# Nanobody swaps against nitrile hydratase subunit beta

Target, nitrile hydratase subunit beta from Rhizobiaceae: MNTANLQLEGLIMAVAAISDTLVAKGVVTHQEIAAALGQAERAVDRDNDHELSDSNRAATLFPIRVLLLANEAAQRGKTFTFSDYAELVGKLT

Starting nanobody: QVQLVETGGGLVQPGGSLRLSCTASGFAFKYHYMTWYRQAPGKQRELVAVINLDGSRANYTDSVRGRFTISRDNTKNMVYLQMNSLKPEDTAVYYCNVLFGDSWGQGTQVTVSS

Modelled complex:
Amino acid sequence: MNTANLQLEGLIMAVAAISDTLVAKGVVTHQEIAAALGQAERAVDRDNDHELSDSNRAATLFPIRVLLLANEAAQRGKTFTFSDYAELVGKLT
Amino acid sequence: QVQLVETGGGLVQPGGSLRLSCTASGFAFKYHYMTWYRQAPGKQRELVAVINLDGSRANYTDSVRGRFTISRDNTKNMVYLQMNSLKPEDTAVYYCNVLFGDSWGQGTQVTVSS
Repeated sequence: MNTANLQLEGLIMAVAAISDTLVAKGVVTHQEIAAALGQAERAVDRDNDHELSDSNRAATLFPIRVLLLANEAAQRGKTFTFSDYAELVGKLT
Repeated sequence: QVQLVETGGGLVQPGGSLRLSCTASGFAFKYHYMTWYRQAPGKQRELVAVINLDGSRANYTDSVRGRFTISRDNTKNMVYLQMNSLKPEDTAVYYCNVLFGDSWGQGTQVTVSS
């Protein structure tokens, strides 16, 4: 695993933590976060410029899907590791 | 409080089809991934299918891929499971839920038998 991938994992989990903090302070709701991340997911899925292979599209979607799953888990008081979310993205999405 | 009501089960011959429905209430349905699980007698509940917020993407356990289709209607707060080419090993009680949800309905029985 190279350094850039570890930095990306850290960034994804930092975004999840910041998102949860904003919800806890009443700035946004989990529903608003789900809506925003869902729109980002659709935008990548519908990209019609034809420059993305299936593999590149999946790589682009991966952090969005980790954050969607983390937001879903947080609504139920659950927090998983990055490895857990990575496995779940593969199995659930 | 979360309420989930599964319907559409029944007795069907191998090769047959059924369509399951799930009515959901007590939560903001359209902001959640939805799932179908099944539980055969003496076995653990297992994931069957999952669908994202707007229904644009779905995933399935290997044993049902190509035969089952999950879908949702966010205007009616419903999730569906179309089950085609049914096999005896599909016999189970089927449950819908939100992803990571701990509240379960009564489920709907599907029996595939000659």

The site was a mostly helical surface, with hydrophobic residues such as L68, F80, L88 and L92 among the charged R42, R65, E72, R76 and K78. The nanobody met it through CDR1 (positions 31–33), CDR2 (50–59) and CDR3 (98–102), numbered sequentially along the chain rather than by an antibody scheme. All structures and effects on binding came from computational prediction, not measurement.

Every swap was in the nanobody, and each mutant was built on and compared with the running best, initially the starting design.

## 1. Y31D, Y33L, R57F

Y31D, Y33L and R57F together sharply decreased predicted affinity. The two CDR1 tyrosines had rested against target Q31, A35, L68 and T93, while R57 had formed a salt bridge with target D45. The mutant could not be placed reliably, so the damage could not be traced to one swap.

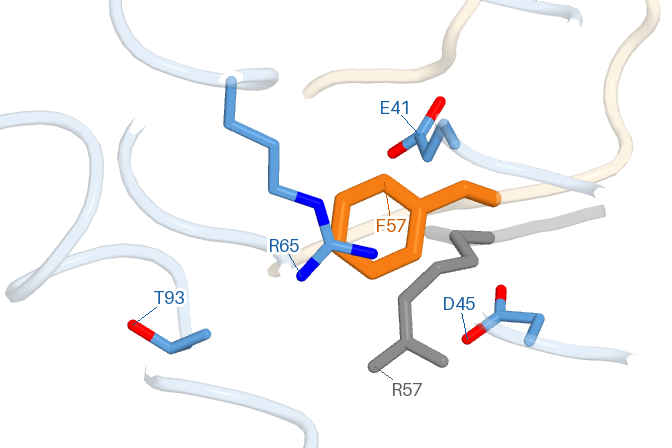
R57F near target E41, D45, R65 and T93, with the old side chain gray, the new one orange and target residues blue. Each close-up shows one of several predicted models, with close polar atoms joined by dashes; the text counts only contacts that most of the models share.

## 2. N52Y, F100Y

With N52Y and F100Y, the mutant ranked worse. Y52 gained a hydrogen bond to target E41, which the asparagine had only grazed. In CDR3, Y100 kept the phenylalanine's contacts with target E72, A73 and F80 but lost L88. The added hydroxyl may have suited this largely hydrophobic pocket poorly.

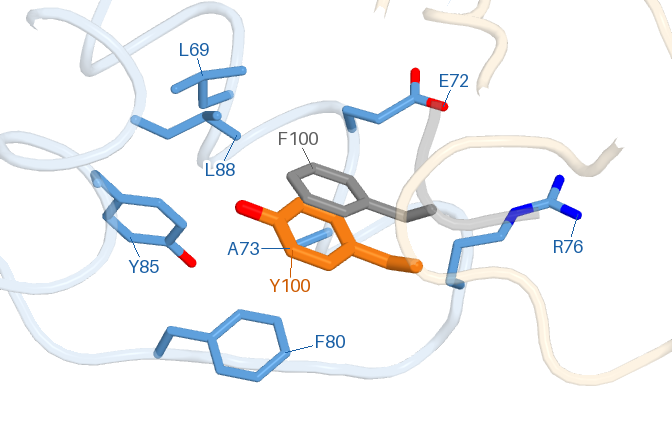
F100Y among target L69, E72, A73, R76, F80, Y85 and L88.

## 3. L99D, G101N, D102P

The CDR3 swaps L99D, G101N and D102P were predicted to be very harmful, and no dependable pose emerged. L99 had lain against target E72 and L92, an unpromising place for aspartate, and proline could not replace the salt bridge from D102 to target K78. The effect of G101N, beside target R76, could not be separated.

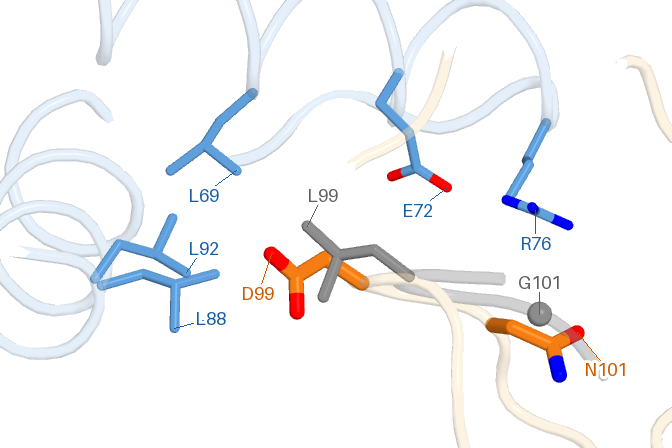
L99D and G101N with target L69, E72, R76, L88 and L92.

## 4. L53N, F100D

L53N with F100D had a strongly negative predicted effect and left the binding mode uncertain. L53 had covered target A34 and L68, and F100 had occupied the pocket by target F80 and L88. Replacing both with polar residues probably removed too much hydrophobic contact.

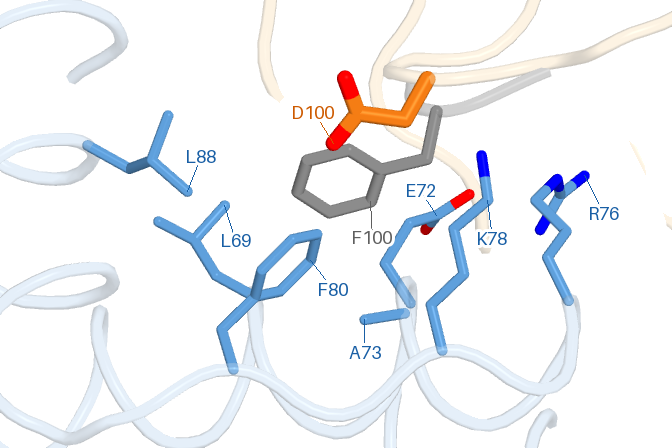
F100D, overlaid on the earlier design's pose, with target L69, E72, A73, R76, K78, F80 and L88.

## 5. N52D, L53F

N52D and L53F in CDR2 were predicted to impair binding severely. D52 made no lasting contact and may have been repelled by target E41. F53 kept target A34 but lost L68, as did the nanobody's Y33, so the larger ring brought no extra packing.

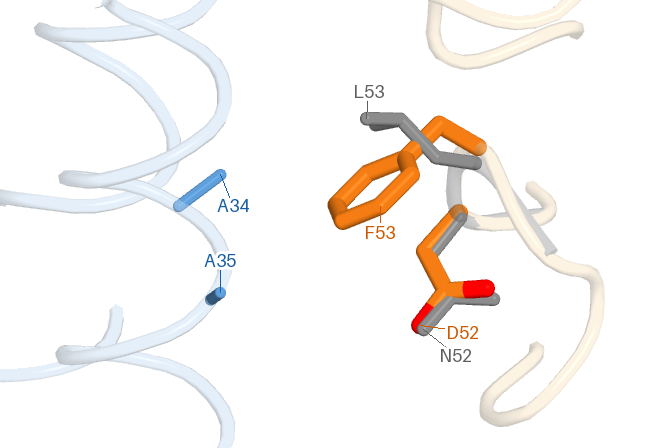
L53F and N52D near target A34 and A35, with the old binder overlaid on the new pose.

## 6. L53Y, F100M

Predicted affinity decreased with L53Y and F100M. Y53 preserved the contacts with target A34 and L68. M100 kept the pocket contacts and added target L69, while its backbone hydrogen bond moved from target K78 to R76. These contacts offered no clear explanation for the decline.

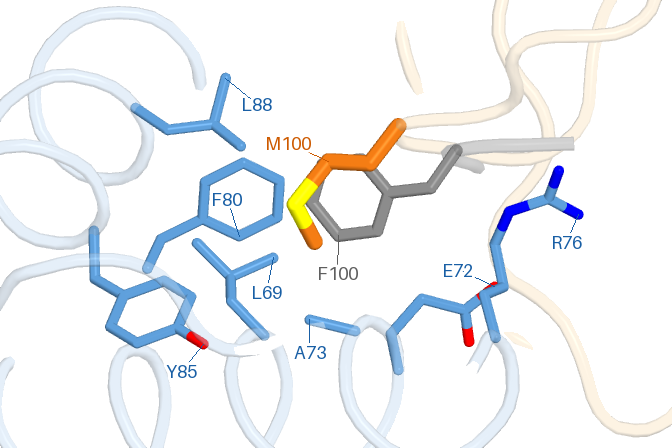
F100M among target L69, E72, A73, R76, F80, Y85 and L88.

## 7. V50P, D54S, V98A

The mutant carrying V50P, D54S and V98A ranked below the running best. P50 still touched target L92, but S54 gave up the salt bridge to target R42, and A98 scarcely reached target R76, where valine had packed. A new hydrogen bond from Y33 to target E41 apparently did not compensate.

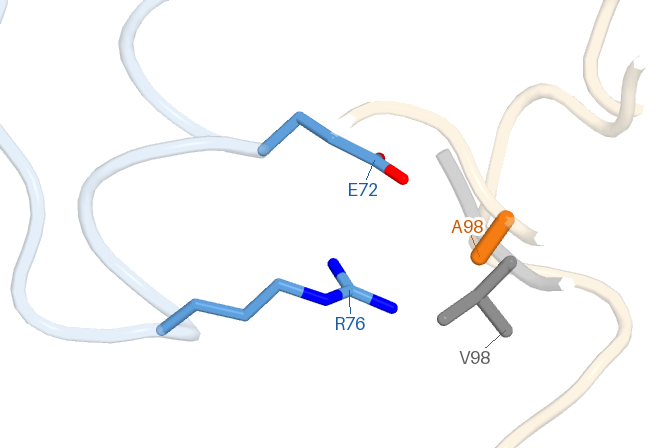
V98A beside target E72 and R76.

## 8. H32L, N59Q, V98E

H32L, N59Q and V98E were jointly predicted to be harmful. E98 gained a salt bridge with target R76, and the longer Q59 hydrogen-bonded to the backbone of target T93 instead of K91. Leucine could not keep the hydrogen bond from H32 to target E72, and L99 also lost touch with E72, which may have outweighed the new charge pair.

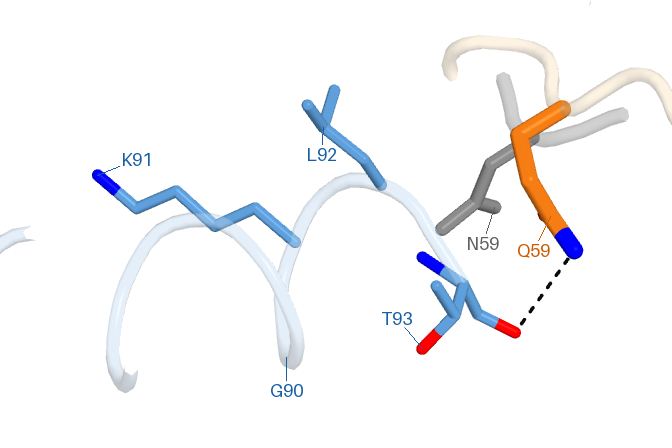
N59Q alongside target G90, K91, L92 and T93.

## 9. Y31N, V50W, N59S

For Y31N, V50W and N59S, the predicted effect was negative. The shorter N31 and S59 lost target A35 and T93, respectively. W50 reached target L69 as well as L92, but the nanobody's L99 exchanged its E72 and L92 contacts for L69, perhaps crowded by the bulky indole.

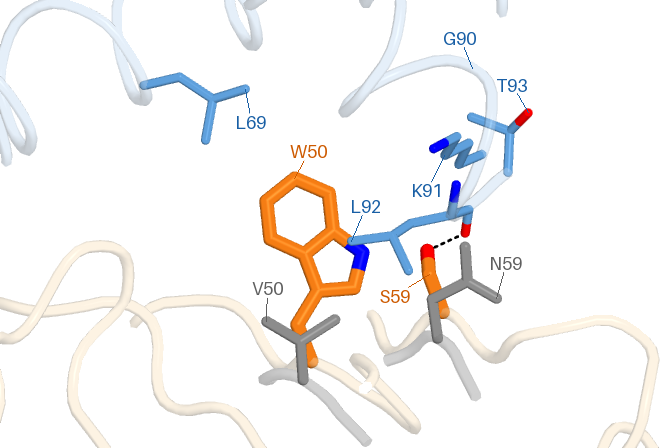
N59S and V50W with target L69, G90, K91, L92 and T93.

## 10. Y31W, N52G, L53S

Y31W, N52G and L53S lowered predicted affinity, and the pose shifted. W31 kept target Q31 and gained a backbone hydrogen bond to target Q75, but neither G52 nor S53 held a contact. Both position 53 and Y33 left target L68, a plausible cost in hydrophobic burial.

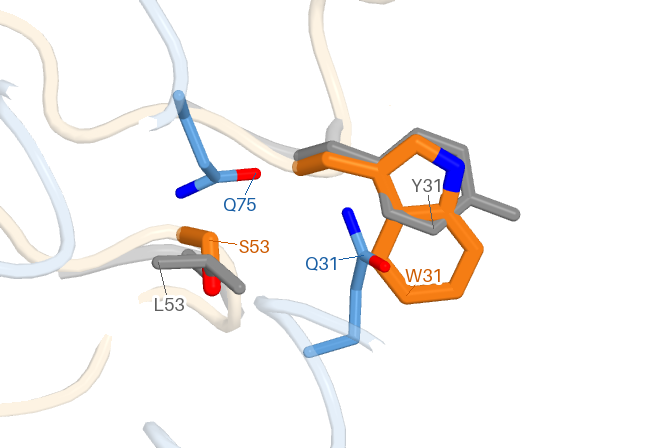
Y31W and L53S with target Q31 and Q75, the old binder overlaid on the new pose.

## 11. D54S, L99E

Pairing D54S with L99E was predicted to impair binding. The salt bridge to target R42 disappeared again. E99 left target E72 and lay against L69 and L92, where a carboxylate would probably shed water without finding a charged partner.

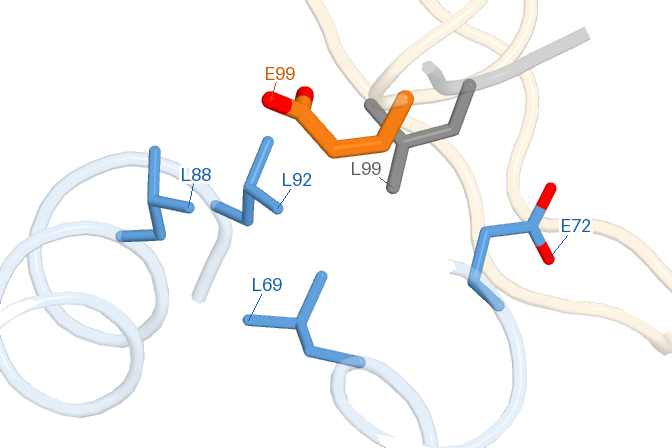
L99E among target L69, E72, L88 and L92.

## 12. Y31Q, L53V, L99V

Y31Q, L53V and L99V ranked far worse, with no trustworthy pose. Each loop lost some bulk: CDR1 at target Q31 and A35, CDR2 at A34 and L68, and CDR3 at E72 and L92. The valines, though hydrophobic, may have been too short to stand in for the leucines.

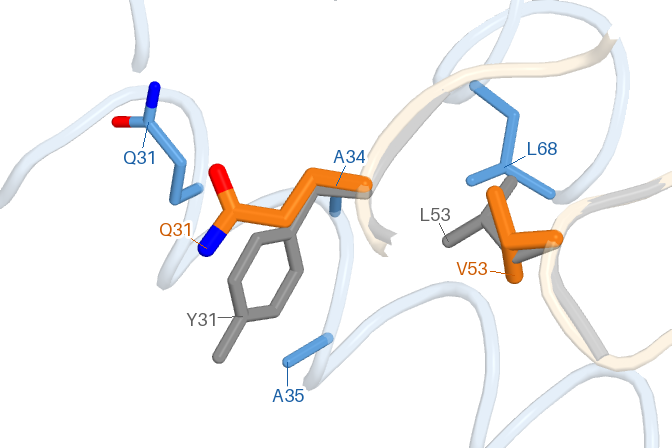
Y31Q and L53V, overlaid on the earlier design's pose, with target Q31, A34, A35 and L68.

## 13. Y33F, L53K

Y33F plus L53K decreased predicted affinity. F33 moved from target L68 and T93 to E72, bonding to it through the backbone, and K53 traded target A34 and L68 for a salt bridge with E72. These polar gains seemingly did not repay the lost packing.

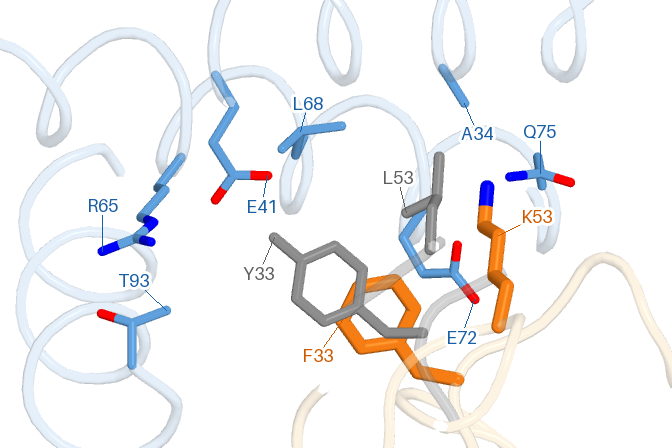
Y33F and L53K with target A34, E41, R65, L68, E72, Q75 and T93.

## 14. Y31S, Y33S

Y31S and Y33S greatly increased predicted affinity, and this mutant became the running best. S31 kept target Q31 and hydrogen-bonded to target Q75 through both side chain and backbone. S33 gave up target L68 and T93 but made the same double attachment to target E72. H32 moved from E72 to target Q75 and R76, and F100 added target L69. The small hydroxyl side chains probably let CDR1 settle close to the helix, though neither swap was tested alone.

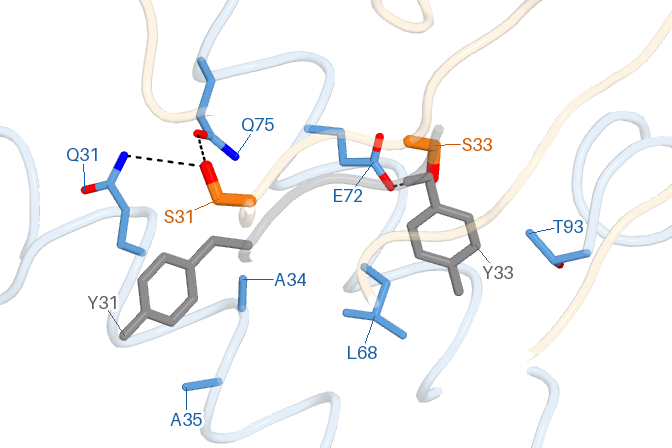
Y31S and Y33S with target Q31, A34, A35, L68, E72, Q75 and T93.

## 15. S31W, F100Y

Against the new running best, S31W with F100Y ranked worse. W31 spread over target Q31, A34 and A35 but lost both hydrogen bonds to Q75. Y100 lost target L69 and, as in mutant 2, L88, again suggesting that phenylalanine fitted the pocket better.

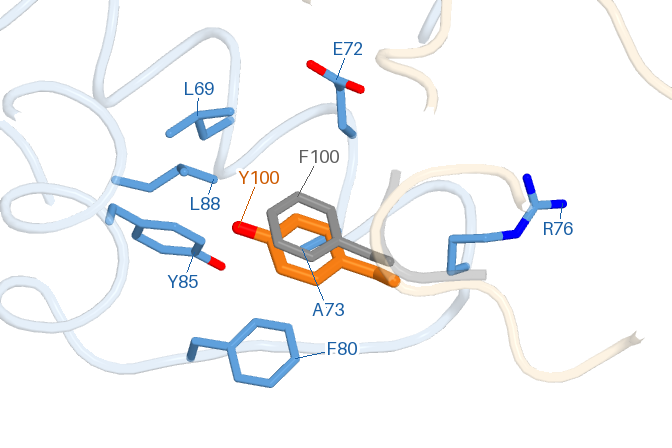
F100Y surrounded by target L69, E72, A73, R76, F80, Y85 and L88.

## 16. S31N, G101V

S31N and G101V were predicted to be strongly harmful. N31 kept only the backbone hydrogen bond to target Q75. V101 packed against target R76, while H32 lost its hydrogen bond and F100 its packing with that arginine. The branched valine may have disturbed both neighbours.

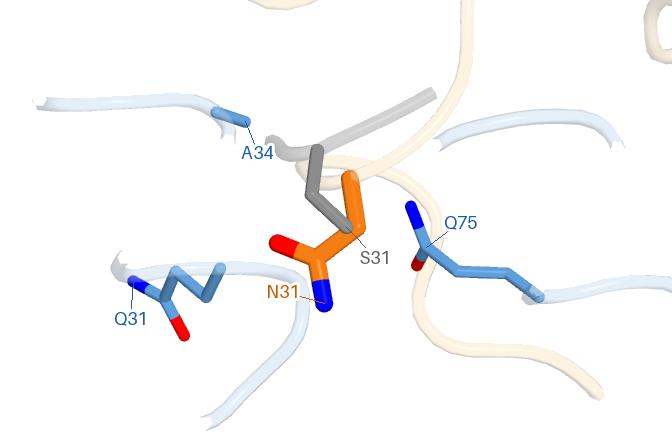
S31N near target Q31, A34 and Q75.

## 17. H32Y, S33A, R57S

With H32Y, S33A and R57S, predicted affinity fell steeply and the nanobody shifted. Y32 still lay against target Q75 and R76 but lost the hydrogen bond to R76. A33 touched target E72 without either of serine's hydrogen bonds, and S57 left target R65. Unravelling the CDR1 hydrogen bonds was a likely contributor.

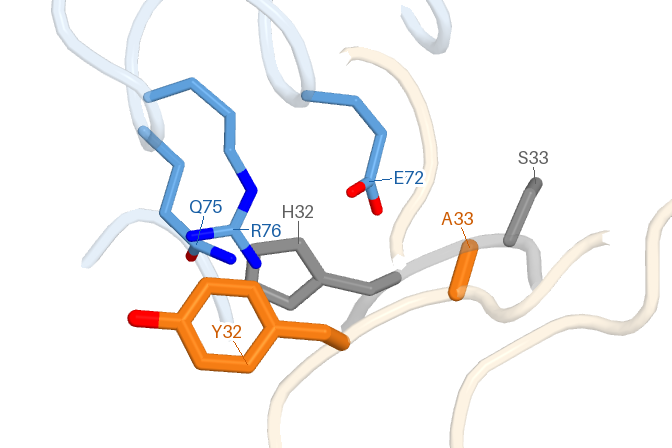
H32Y and S33A with target E72, Q75 and R76.

## 18. S31Y, N59H, G101N

S31Y, N59H and G101N were predicted to improve binding and were carried forward. The restored Y31 exchanged the hydrogen bonds to target Q75 for packing on Q31 and A34, while H32 bonded to Q75 instead of R76. H59 lost the hydrogen bond to the target K91 backbone but packed against K91 and L92, and N101 rested on target R76. R57 gained packing and a hydrogen bond at target L92. Together these may have outweighed the losses, including the salt bridge from D54 to target R42.

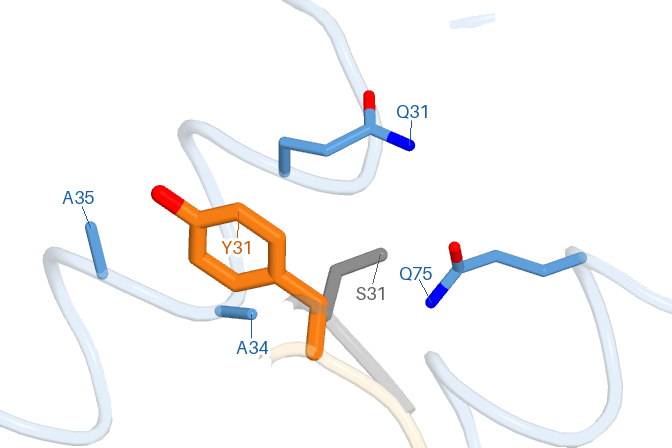
S31Y with target Q31, A34, A35 and Q75.

## The final design

Mutant 18 was the best overall and ranked far better than the start, with a confidently predicted interface. It retained Y33S, N59H and G101N.

Final nanobody: QVQLVETGGGLVQPGGSLRLSCTASGFAFKYHSMTWYRQAPGKQRELVAVINLDGSRAHYTDSVRGRFTISRDNTKNMVYLQMNSLKPEDTAVYYCNVLFNDSWGQGTQVTVSS

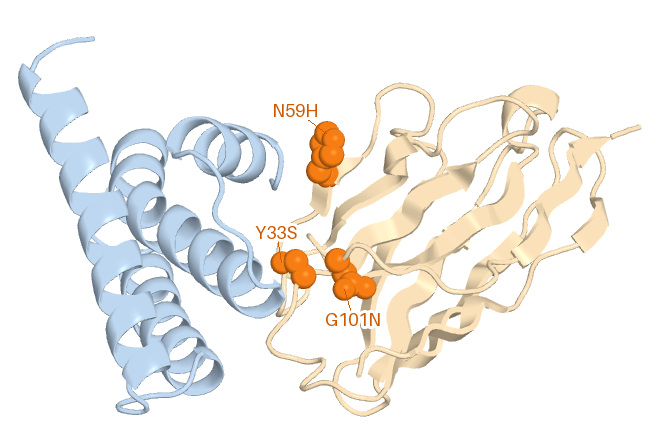
The whole final complex, with the target pale blue, the binder pale orange and side chains differing from the start as orange spheres.

## What this target wants

Since swaps always came in groups, preferences at single positions remained inferences. In CDR1, the predictions favored serine at 33, bonded twice to target E72, and histidine at 32, bonded to target Q75 or R76. Position 31 accommodated either serine or tyrosine beside target Q31.

In CDR3, they favored phenylalanine at 100 against target A73, F80 and Y85, leucine at 99 against target L88 or L92, and aspartate at 102 paired with target K78. Asparagine at 101 fitted against target R76 in the best design. In CDR2, V50, R57 and H59 gathered around the target's C-terminal residues, with R57 also pairing with target E41.

The predictions argued against acidic residues at 99 or 100, tyrosine at 100 and valine at 101. Every mutant that replaced L53 also ranked worse, although that leucine made no clear contact in the final complex. New salt bridges did not rescue mutants that gave up packing or hydrogen bonds elsewhere.